Client: A tryptophan on a strand of my target, the ribosomal silencing factor RsfS, lies under both interface helices of a 65-residue minibinder.

The target sequence is: MVKRKIKDLALEKAHAIARVALEKEGEDILVLDLTKSANIFNYFVLITAGSSKRVQSIAKAIDEELSVNWKQNARLEGKNNPSWTLVDAGDVIAHVFYKDARNFYGIERLWLSAPREEINEKCLKKTLKKKLSKSSAKA

The starting binder is: NPFEEIIEIFRQMLEEIRQEGKEKGKSKEAVEKRARRLLAIFELLIPEEEKEKLRKKGFEKFLAQ

Structure prediction before any mutation:
């Protein structure tokens, strides 16, 4: 008998967004689990960008990932703001900040008790190994 | 005060929603739905004690737009 974990598609989406952000040189990428704290979304993905142009580049890349691989037209808010663009994917909200703006606004301090996961290159390698192992077992 | 700037940014985001809706011929209902969504997110980004400080300074009119 094979038992499966319940698939969390919102968390998968949050991880896809974080991966795209990391590939676009986003920094200090954090996934906040807000499933016990809010009822209008499930996860935040917080991303720091090194420049205002990088903010725009990362937000655009996230929008493309959602459109191509999730068949979702996200809502991009603050497209003309150099410090903060919000990508609303429904169950996941991505926040792309210019570096100093993130610390100044400090919105993640509202969620100190929320479970959180830092996404970096090491996590990507670990996730890839896990996926390969699952594929082999299914064969 | 960072929360005064956050409020101004969200006001600008609301104006962008209205402008884009006008440019793309969106219905009033569609524009309002998107704006309400953004406001609901915004309210969760302001700690309650900061909301009270803004109300004491008369900034609730700004939030109520």
């Amino acid at each position: 008998m094979v038992k499966r974990k319940i698939k969390d598609l919102a968390l998968e989406k949050a991880h896809a967004i974080a991966r795209v952000a990391l590939e676009k040189e986003g920094e200090d990428i954090l996934v906040l689990d807000l499933t016990k704290s809010a009822n209008i979304f499930n996860y935040f993905v917080l991303i720091t960008a090194g420049s205002s142009k990088r903010v725009q580049s990362i937000a655009k890349a996230i929008d493309e990932e959602l459109s191509v691989n999730w068949k979702q037209n996200a809502r991009l808010e603050g497209k003309n703001n150099p410090s903060w663009t919000l990508v609303d994917a429904g169950d996941v909200i991505a926040h792309v900040f210019y570096k100093d703006a993130r610390n100044f606004y400090g919105i993640e301090r509202l969620w100190l008790s929320a479970p959180r996961e830092e996404i970096n290159e090491k996590c990507l390698k670990k996730t890839l190994k896990k996926k390969l192992s699952k594929s082999s077992a299914k064969a | 005060n960072p929360f005064e700037e956050i409020i101004e940014i969200f006001r600008q985001m609301l104006e962008e929603i209205r402008q884009e809706g006008k440019e793309k011929g969106k219905s009033k209902e569609a524009v309002e739905k998107r704006a309400r969504r953004l406001l609901a997110i915004f309210e969760l980004l302001i700690p309650e004690e900061e909301k009270e400080k803004l109300r004491k300074k008369g900034f609730e009119k700004f939030l109520a737009q």

How do they fit together?

Consultant: That tryptophan is Trp84. The binder's first helix covers it and the target's Phe104 and Tyr105. The second reaches the target's hydrophobic Phe41 and Phe44 and its acidic Glu77 and Asp88. All the structures and outcomes here come from computation, with nothing measured.

Client: What does the first round, Glu29Lys in the binder's second helix, do?

Consultant: It is predicted to leave binding about the same. Neither side chain makes steady contact with the target, so the charge reversal probably goes unfelt. The starting sequence remains the working design, on which the next substitution is made.

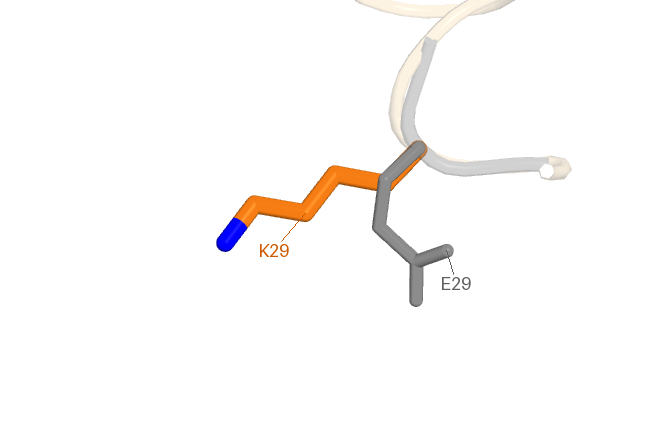
Glu29Lys, with the old side chain gray and the new one orange; target residues, blue in close-ups, are too distant to appear. Dashes in these pictures mark polar contacts in a single prediction; the text goes by what most predictions agree on, which may be fewer bonds.

Client: And Leu45Phe, at the end of that helix?

Consultant: That is predicted to weaken binding, so leucine stays. Leu45 sits among the target's Phe44, Trp84 and Ile107. Phenylalanine keeps those neighbors and adds His95 and Leu110, but the rigid ring may fit this hollow less comfortably. Touching more residues need not mean fitting better.

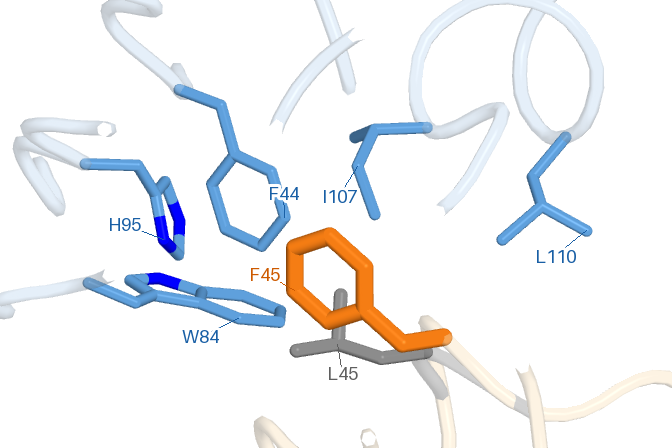
Leu45Phe among target Phe44, Trp84, His95, Ile107 and Leu110.

Client: What about Met13Phe + Arg34Met, one in each interface helix?

Consultant: The pair is predicted to impair binding severely and is dropped. Met13 lies against target Glu77 and Gly78, while Arg34 forms a salt bridge with Glu77 and a hydrogen bond to the backbone of target Leu76. Methionine can make neither polar link. The variant cannot be placed reliably, however, and either substitution could be responsible.

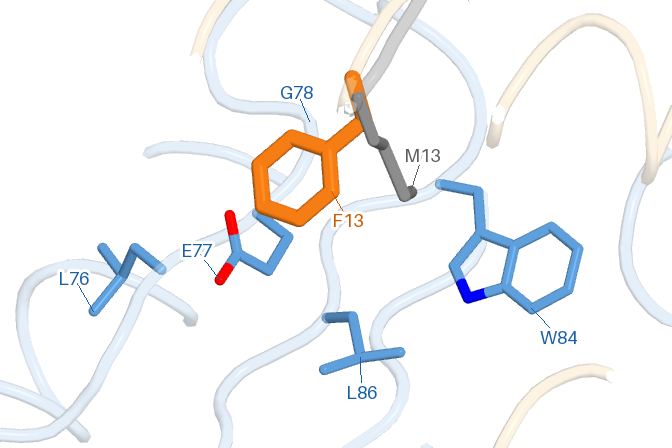
Met13Phe overlaid on the earlier pose, near target Glu77, Gly78 and Trp84.

Client: How does Phe10Tyr + Ile17Arg, in the first helix, fare?

Consultant: This variant is predicted to bind far more weakly and is set aside. Tyr10 loses the phenylalanine's packing against target Trp84 and Leu86. Arg17 replaces packing against target Glu77 with a salt bridge, but approaches the target's positive Arg75, and binder Arg34 loses its bond to the Leu76 backbone. The added arginine may disturb an existing polar network, though its share is not isolated.

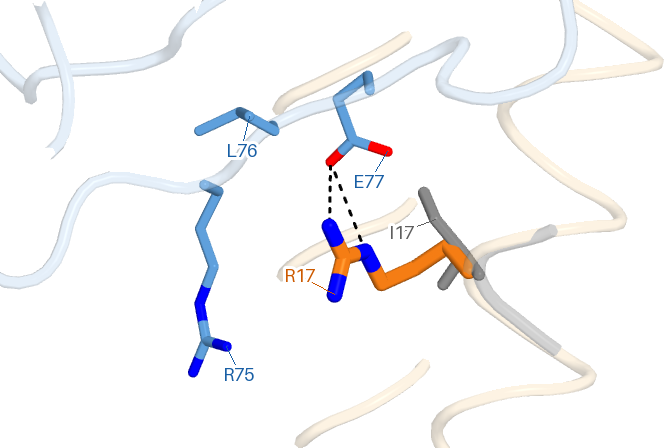
Ile17Arg beside target Arg75, Leu76 and Glu77.

Client: And Pro47Met, in the loop after the second helix?

Consultant: It is predicted to be harmless, with no gain, so proline is retained. Both side chains rest on target Leu110, which suggests that either nonpolar group serves at this edge.

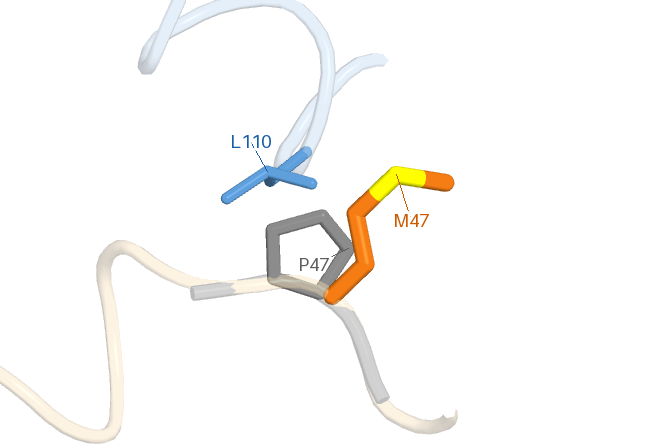
Pro47Met next to target Leu110.

Client: What happens with Glu16Arg + Arg37Gln?

Consultant: Together they are predicted to weaken binding greatly, and neither is kept. In the first helix, Glu16 hydrogen-bonds to the target's loop backbone at Gly78, Lys79 and Asn80. In the second, Arg37 pairs with target Asp88 and bonds to the backbone of Ile40 and Gly90. Arginine cannot accept hydrogen bonds as glutamate does, and glutamine has no charge, so both anchors may suffer. No dependable pose emerges to confirm that.

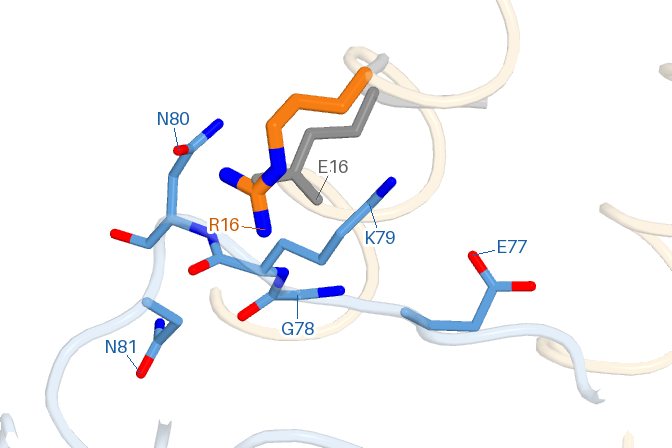
Glu16Arg overlaid on the earlier pose, by target Gly78, Lys79 and Asn80.

Client: And Arg37Ala + Ala40Gly?

Consultant: Much weaker binding is predicted, and the working design stands. Alanine cannot reach target Asp88 as arginine does. Binder Ala40 only grazes target Ile40, but glycine could loosen the helix. Both explanations are inferences, since the variant's placement is uncertain.

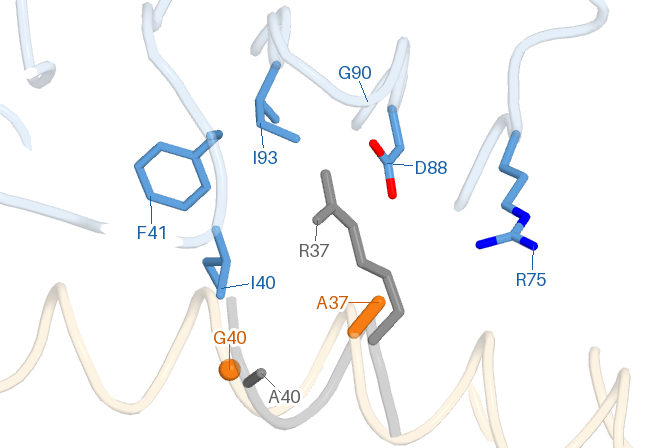
Arg37Ala + Ala40Gly overlaid on the earlier pose, with target Ile40, Phe41, Asp88 and Gly90.

Client: What does Leu44Phe do, late in the second helix?

Consultant: Predicted binding is essentially unchanged, and leucine stays. It contacts target Ile40, Phe41 and Trp111. The ring gives up Ile40 and additionally reaches the target's Leu34, Ser37, Ala38 and Phe44. There seems to be room for a larger hydrophobic group here, without any reward for it.

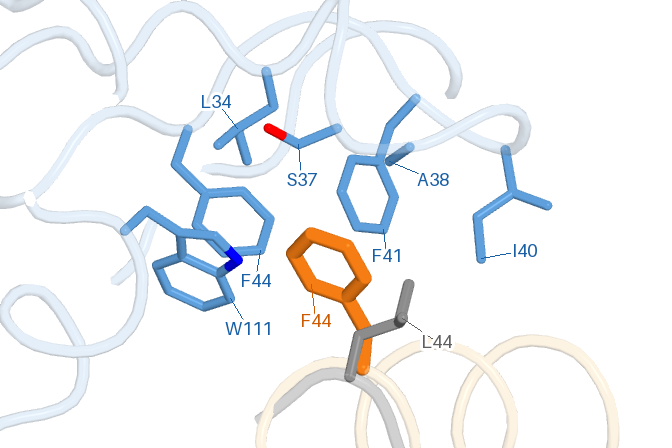
Leu44Phe among target Leu34, Ser37, Ala38, Phe41, Phe44 and Trp111.

Client: How about Glu5Leu + Ala40Trp?

Consultant: The combination is predicted to be harmful and is not adopted. Leu5, early in the first helix, lies on target Phe104 and Tyr105 just as glutamate does. Trp40 settles against target Ile40 and Phe41. Elsewhere, binder Pro2 gains Tyr105, but Leu38 leaves target Glu77 and Leu45 leaves target Ile107. The bulky tryptophan may shift the second helix, although the pair cannot be separated.

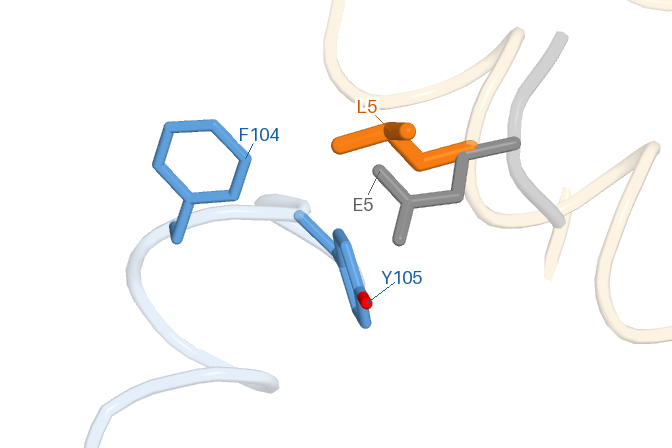
Glu5Leu against target Phe104 and Tyr105.

Client: And Leu45Tyr?

Consultant: It is predicted to impair binding sharply, so Leu45 remains. Tyrosine keeps leucine's partners, adds target His95, Leu110 and Trp111, and hydrogen-bonds to His95. Since phenylalanine also fares poorly, aromatic bulk probably suits this hollow badly, and burying a hydroxyl may cost more than the new bond returns.

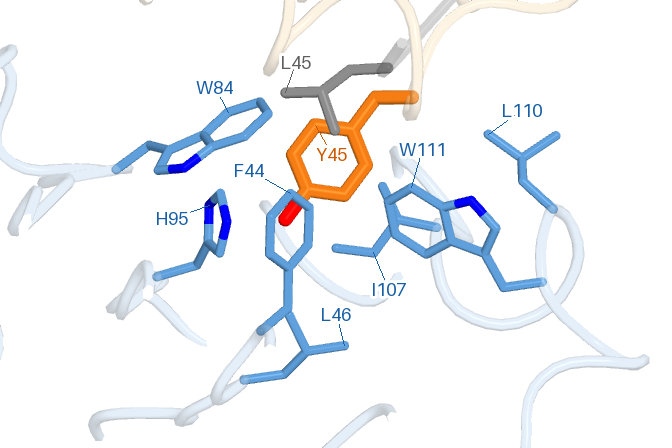
Leu45Tyr among target Phe44, Trp84, His95, Ile107, Leu110 and Trp111.

Client: What about Ile41Phe, one helical turn earlier?

Consultant: The variant is predicted to bind more weakly and is discarded. Isoleucine fits against target Phe41 and Ile93. The ring loses Ile93 and spreads toward target Phe44, Trp84, Leu86 and His95. Binder Leu45 picks up target Leu110, while Leu38 parts from target Glu77, hinting that the extra volume displaces the helix.

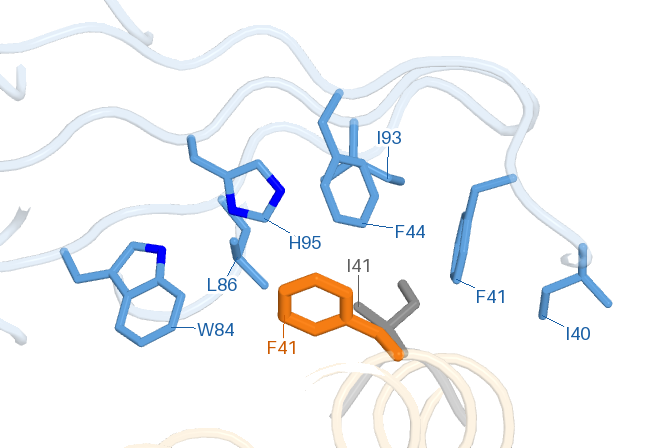
Ile41Phe with target Phe41, Phe44, Trp84, Leu86, Ile93 and His95.

Client: How does the round with Phe10Trp turn out?

Consultant: It is predicted to be harmless but no better, so Phe10 is kept. Tryptophan has no lasting target contact, and binder Phe42 takes over the packing against target Trp84 and Leu86. That apparent compensation may explain why so little changes.

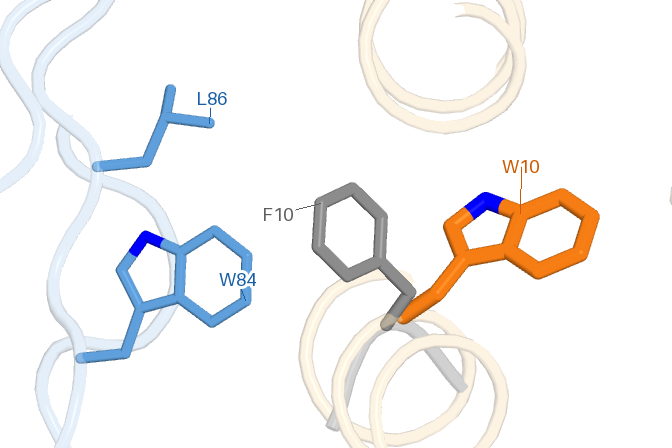
Phe10Trp near target Trp84 and Leu86.

Client: And Arg37Glu + Leu44Glu?

Consultant: These are predicted to be very harmful, and both are rejected. The variant has no trustworthy pose, so only the old contacts offer clues. Glu37 would face the target's negative Asp88, and Glu44 would bring a charge among its hydrophobic Ile40, Phe41 and Trp111. Either could be costly.

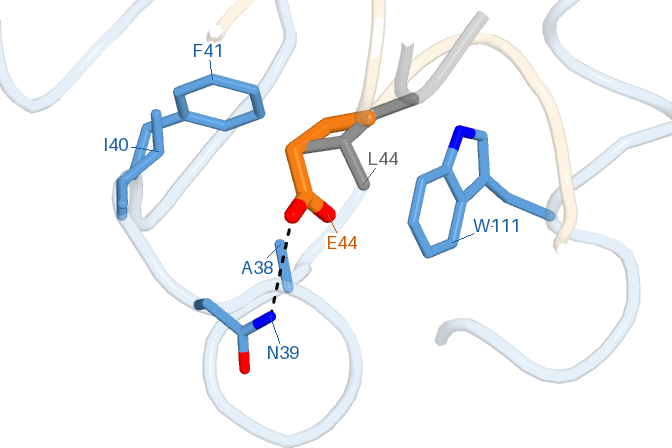
Leu44Glu near target Ile40, Phe41 and Trp111.

Client: What comes of Ile9Val + Lys51Leu?

Consultant: The pair is predicted to improve binding and becomes part of the working design. In the first helix, the smaller valine holds on to target Trp84 and Tyr105 while letting go of Asn81. Position 51, in the third helix, has no steady target contact before or after. Valine may sit more neatly against the rings, or leucine may stabilize the binder, but neither can take the credit alone.

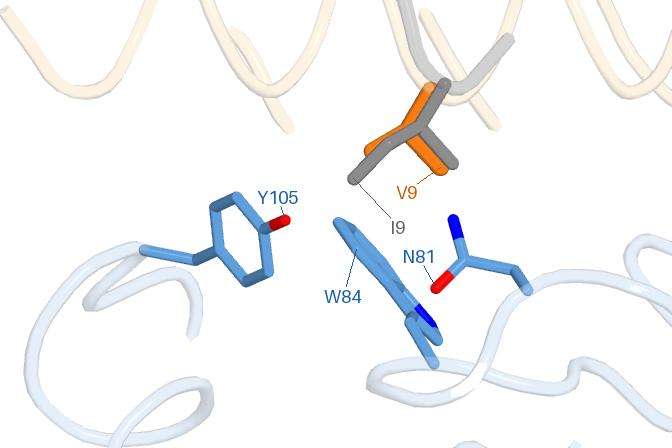
Ile9Val beside target Asn81, Trp84 and Tyr105.

Client: On that background, what does Ile6Thr + Phe10Ile do?

Consultant: It is predicted to weaken binding and is not carried forward. Ile6 touches target Trp84 and Tyr105, whereas threonine keeps only Trp84. Ile10 loses phenylalanine's contacts with Trp84 and Leu86. The first helix gains links elsewhere, from Gln12 to target Asn81, Met13 to Trp84 and Glu20 to Lys79, but these apparently do not offset the thinner hydrophobic cover.

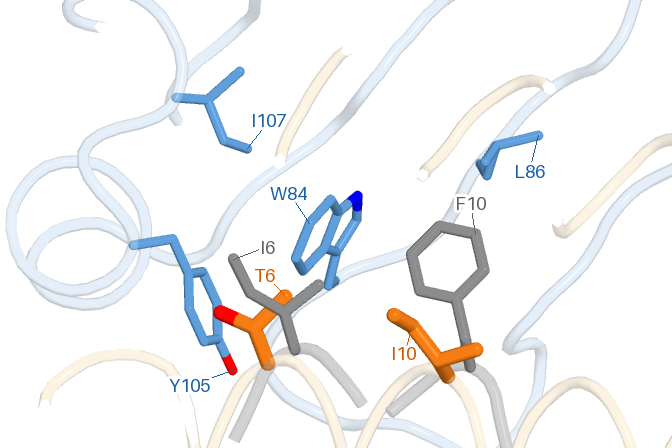
Ile6Thr + Phe10Ile with target Trp84, Leu86, Tyr105 and Ile107.

Client: And Arg37Met by itself?

Consultant: This one is predicted to bind much more weakly, so arginine stays. Methionine leans on target Ile40 and Phe41 but forfeits the salt bridge to Asp88 and the hydrogen bond to the Gly90 backbone. Because the substitution comes alone, it is the clearest sign that nonpolar packing cannot replace those polar links.

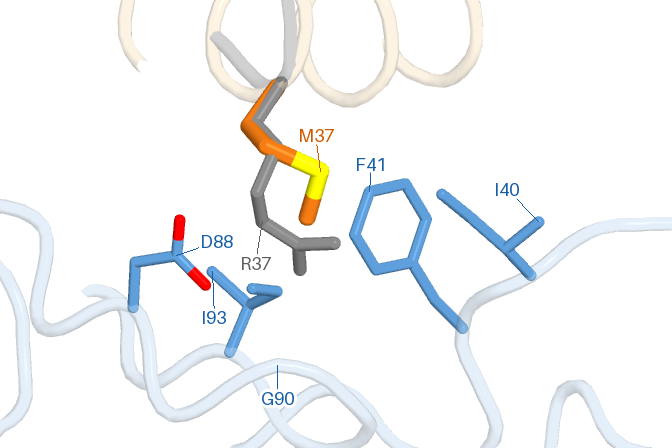
Arg37Met near target Ile40, Phe41, Asp88 and Gly90.

Client: What about Arg34Met + Arg37His?

Consultant: They are predicted to impair binding heavily, leaving the working design as it is. Met34 still rests on target Arg75 but loses the bonds to Glu77 and Leu76. His37 touches target Phe41 and hydrogen-bonds to Asp88, probably a poor substitute for a salt bridge. Further away, binder Val9, Leu38 and Leu44 lose links to target Tyr105, Glu77 and Trp111, respectively, suggesting a wider loosening.

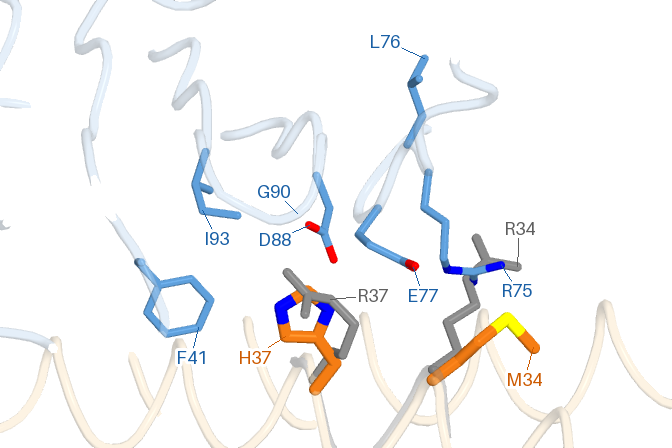
Arg34Met + Arg37His with target Phe41, Arg75, Leu76, Glu77 and Asp88.

Client: And Gly58Ala, in the third helix?

Consultant: It is predicted to strengthen binding and joins the working design. Neither residue steadily touches the target. Alanine favors helices more than glycine does, so it may firm up the fold. Binder Met13 and Phe42 now meet target Trp84, and Glu20 pairs with target Lys79, while Phe10 withdraws from Trp84 and Leu86. The effect looks indirect, and the contacts do not establish its cause.

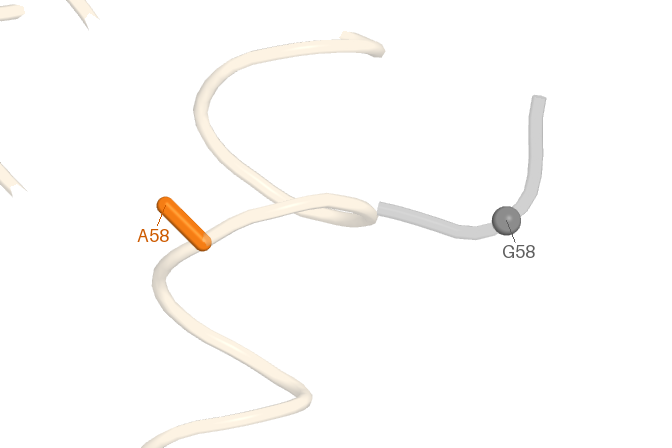
Gly58Ala, with the old binder overlaid on the new pose and no target residue near enough to draw.

Client: What does Ile6Tyr + Leu38Val do?

Consultant: That round is predicted to be harmful, and neither substitution is kept. Tyr6 hydrogen-bonds to the backbone of target Tyr105 and lies against Tyr105 and Ile107, but abandons isoleucine's contact with Trp84. Val38 touches target Glu77 as leucine does, and binder Met13 gains target Leu86. Leaving Trp84 may be the cost, though valine's lower preference for helices could also contribute.

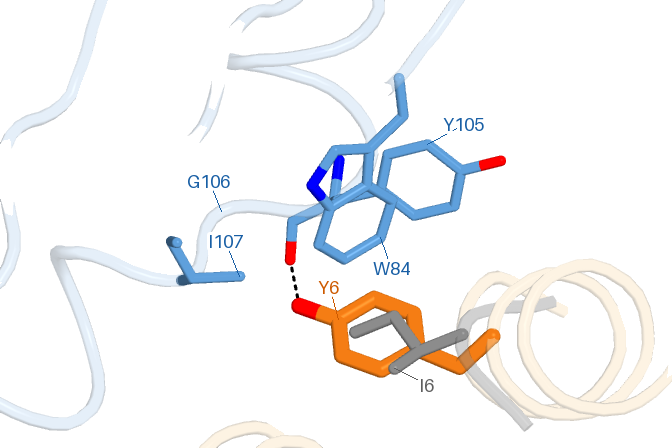
Ile6Tyr beside target Trp84, Tyr105, Gly106 and Ile107.

Client: Which design comes out best overall?

Consultant: The one carrying Ile9Val + Lys51Leu + Gly58Ala. It is predicted to bind far more tightly than the start, with a confidently modelled interface.

Its sequence is: NPFEEIIEVFRQMLEEIRQEGKEKGKSKEAVEKRARRLLAIFELLIPEEELEKLRKKAFEKFLAQ

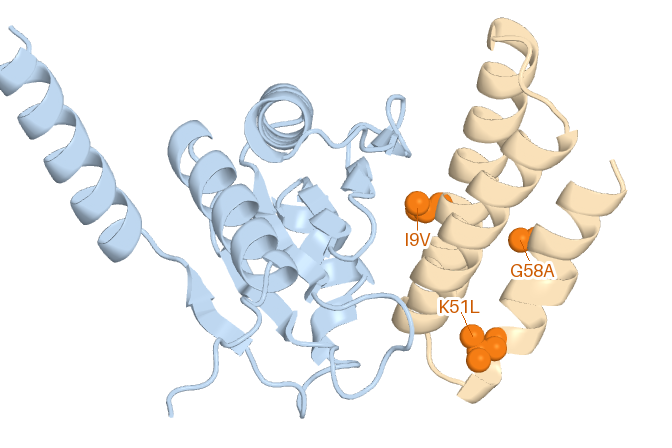
The final complex, with the target pale blue, the binder pale orange, and Val9, Leu51 and Ala58 as orange spheres.

Client: So what does this target want from a binder?

Consultant: The predictions favor a hydrophobic center built from moderately sized aliphatic side chains. Binder Ile6 and Val9 cover target Trp84 and Tyr105, while binder Ile41 and Leu45 fill the surface running from target Phe41 to Ile107. Phenylalanine at binder position 41 and phenylalanine or tyrosine at 45 are disfavored despite their extra contacts. Position 44 tolerates phenylalanine, 10 tolerates tryptophan and 47 tolerates methionine.

Around that center, the predictions favor keeping the polar anchors, most clearly binder Arg37 against target Asp88 and the Gly90 backbone. Binder Arg34 at target Glu77 and binder Glu16 at the target's Gly78 to Asn80 loop also look worth preserving, though they change only alongside other substitutions. With the same caveat, the predictions discourage an acid at position 44 or another arginine near target Arg75. Away from the interface, they favor alanine over glycine at 58, plausibly because a steadier helix supports the residues that do meet the target.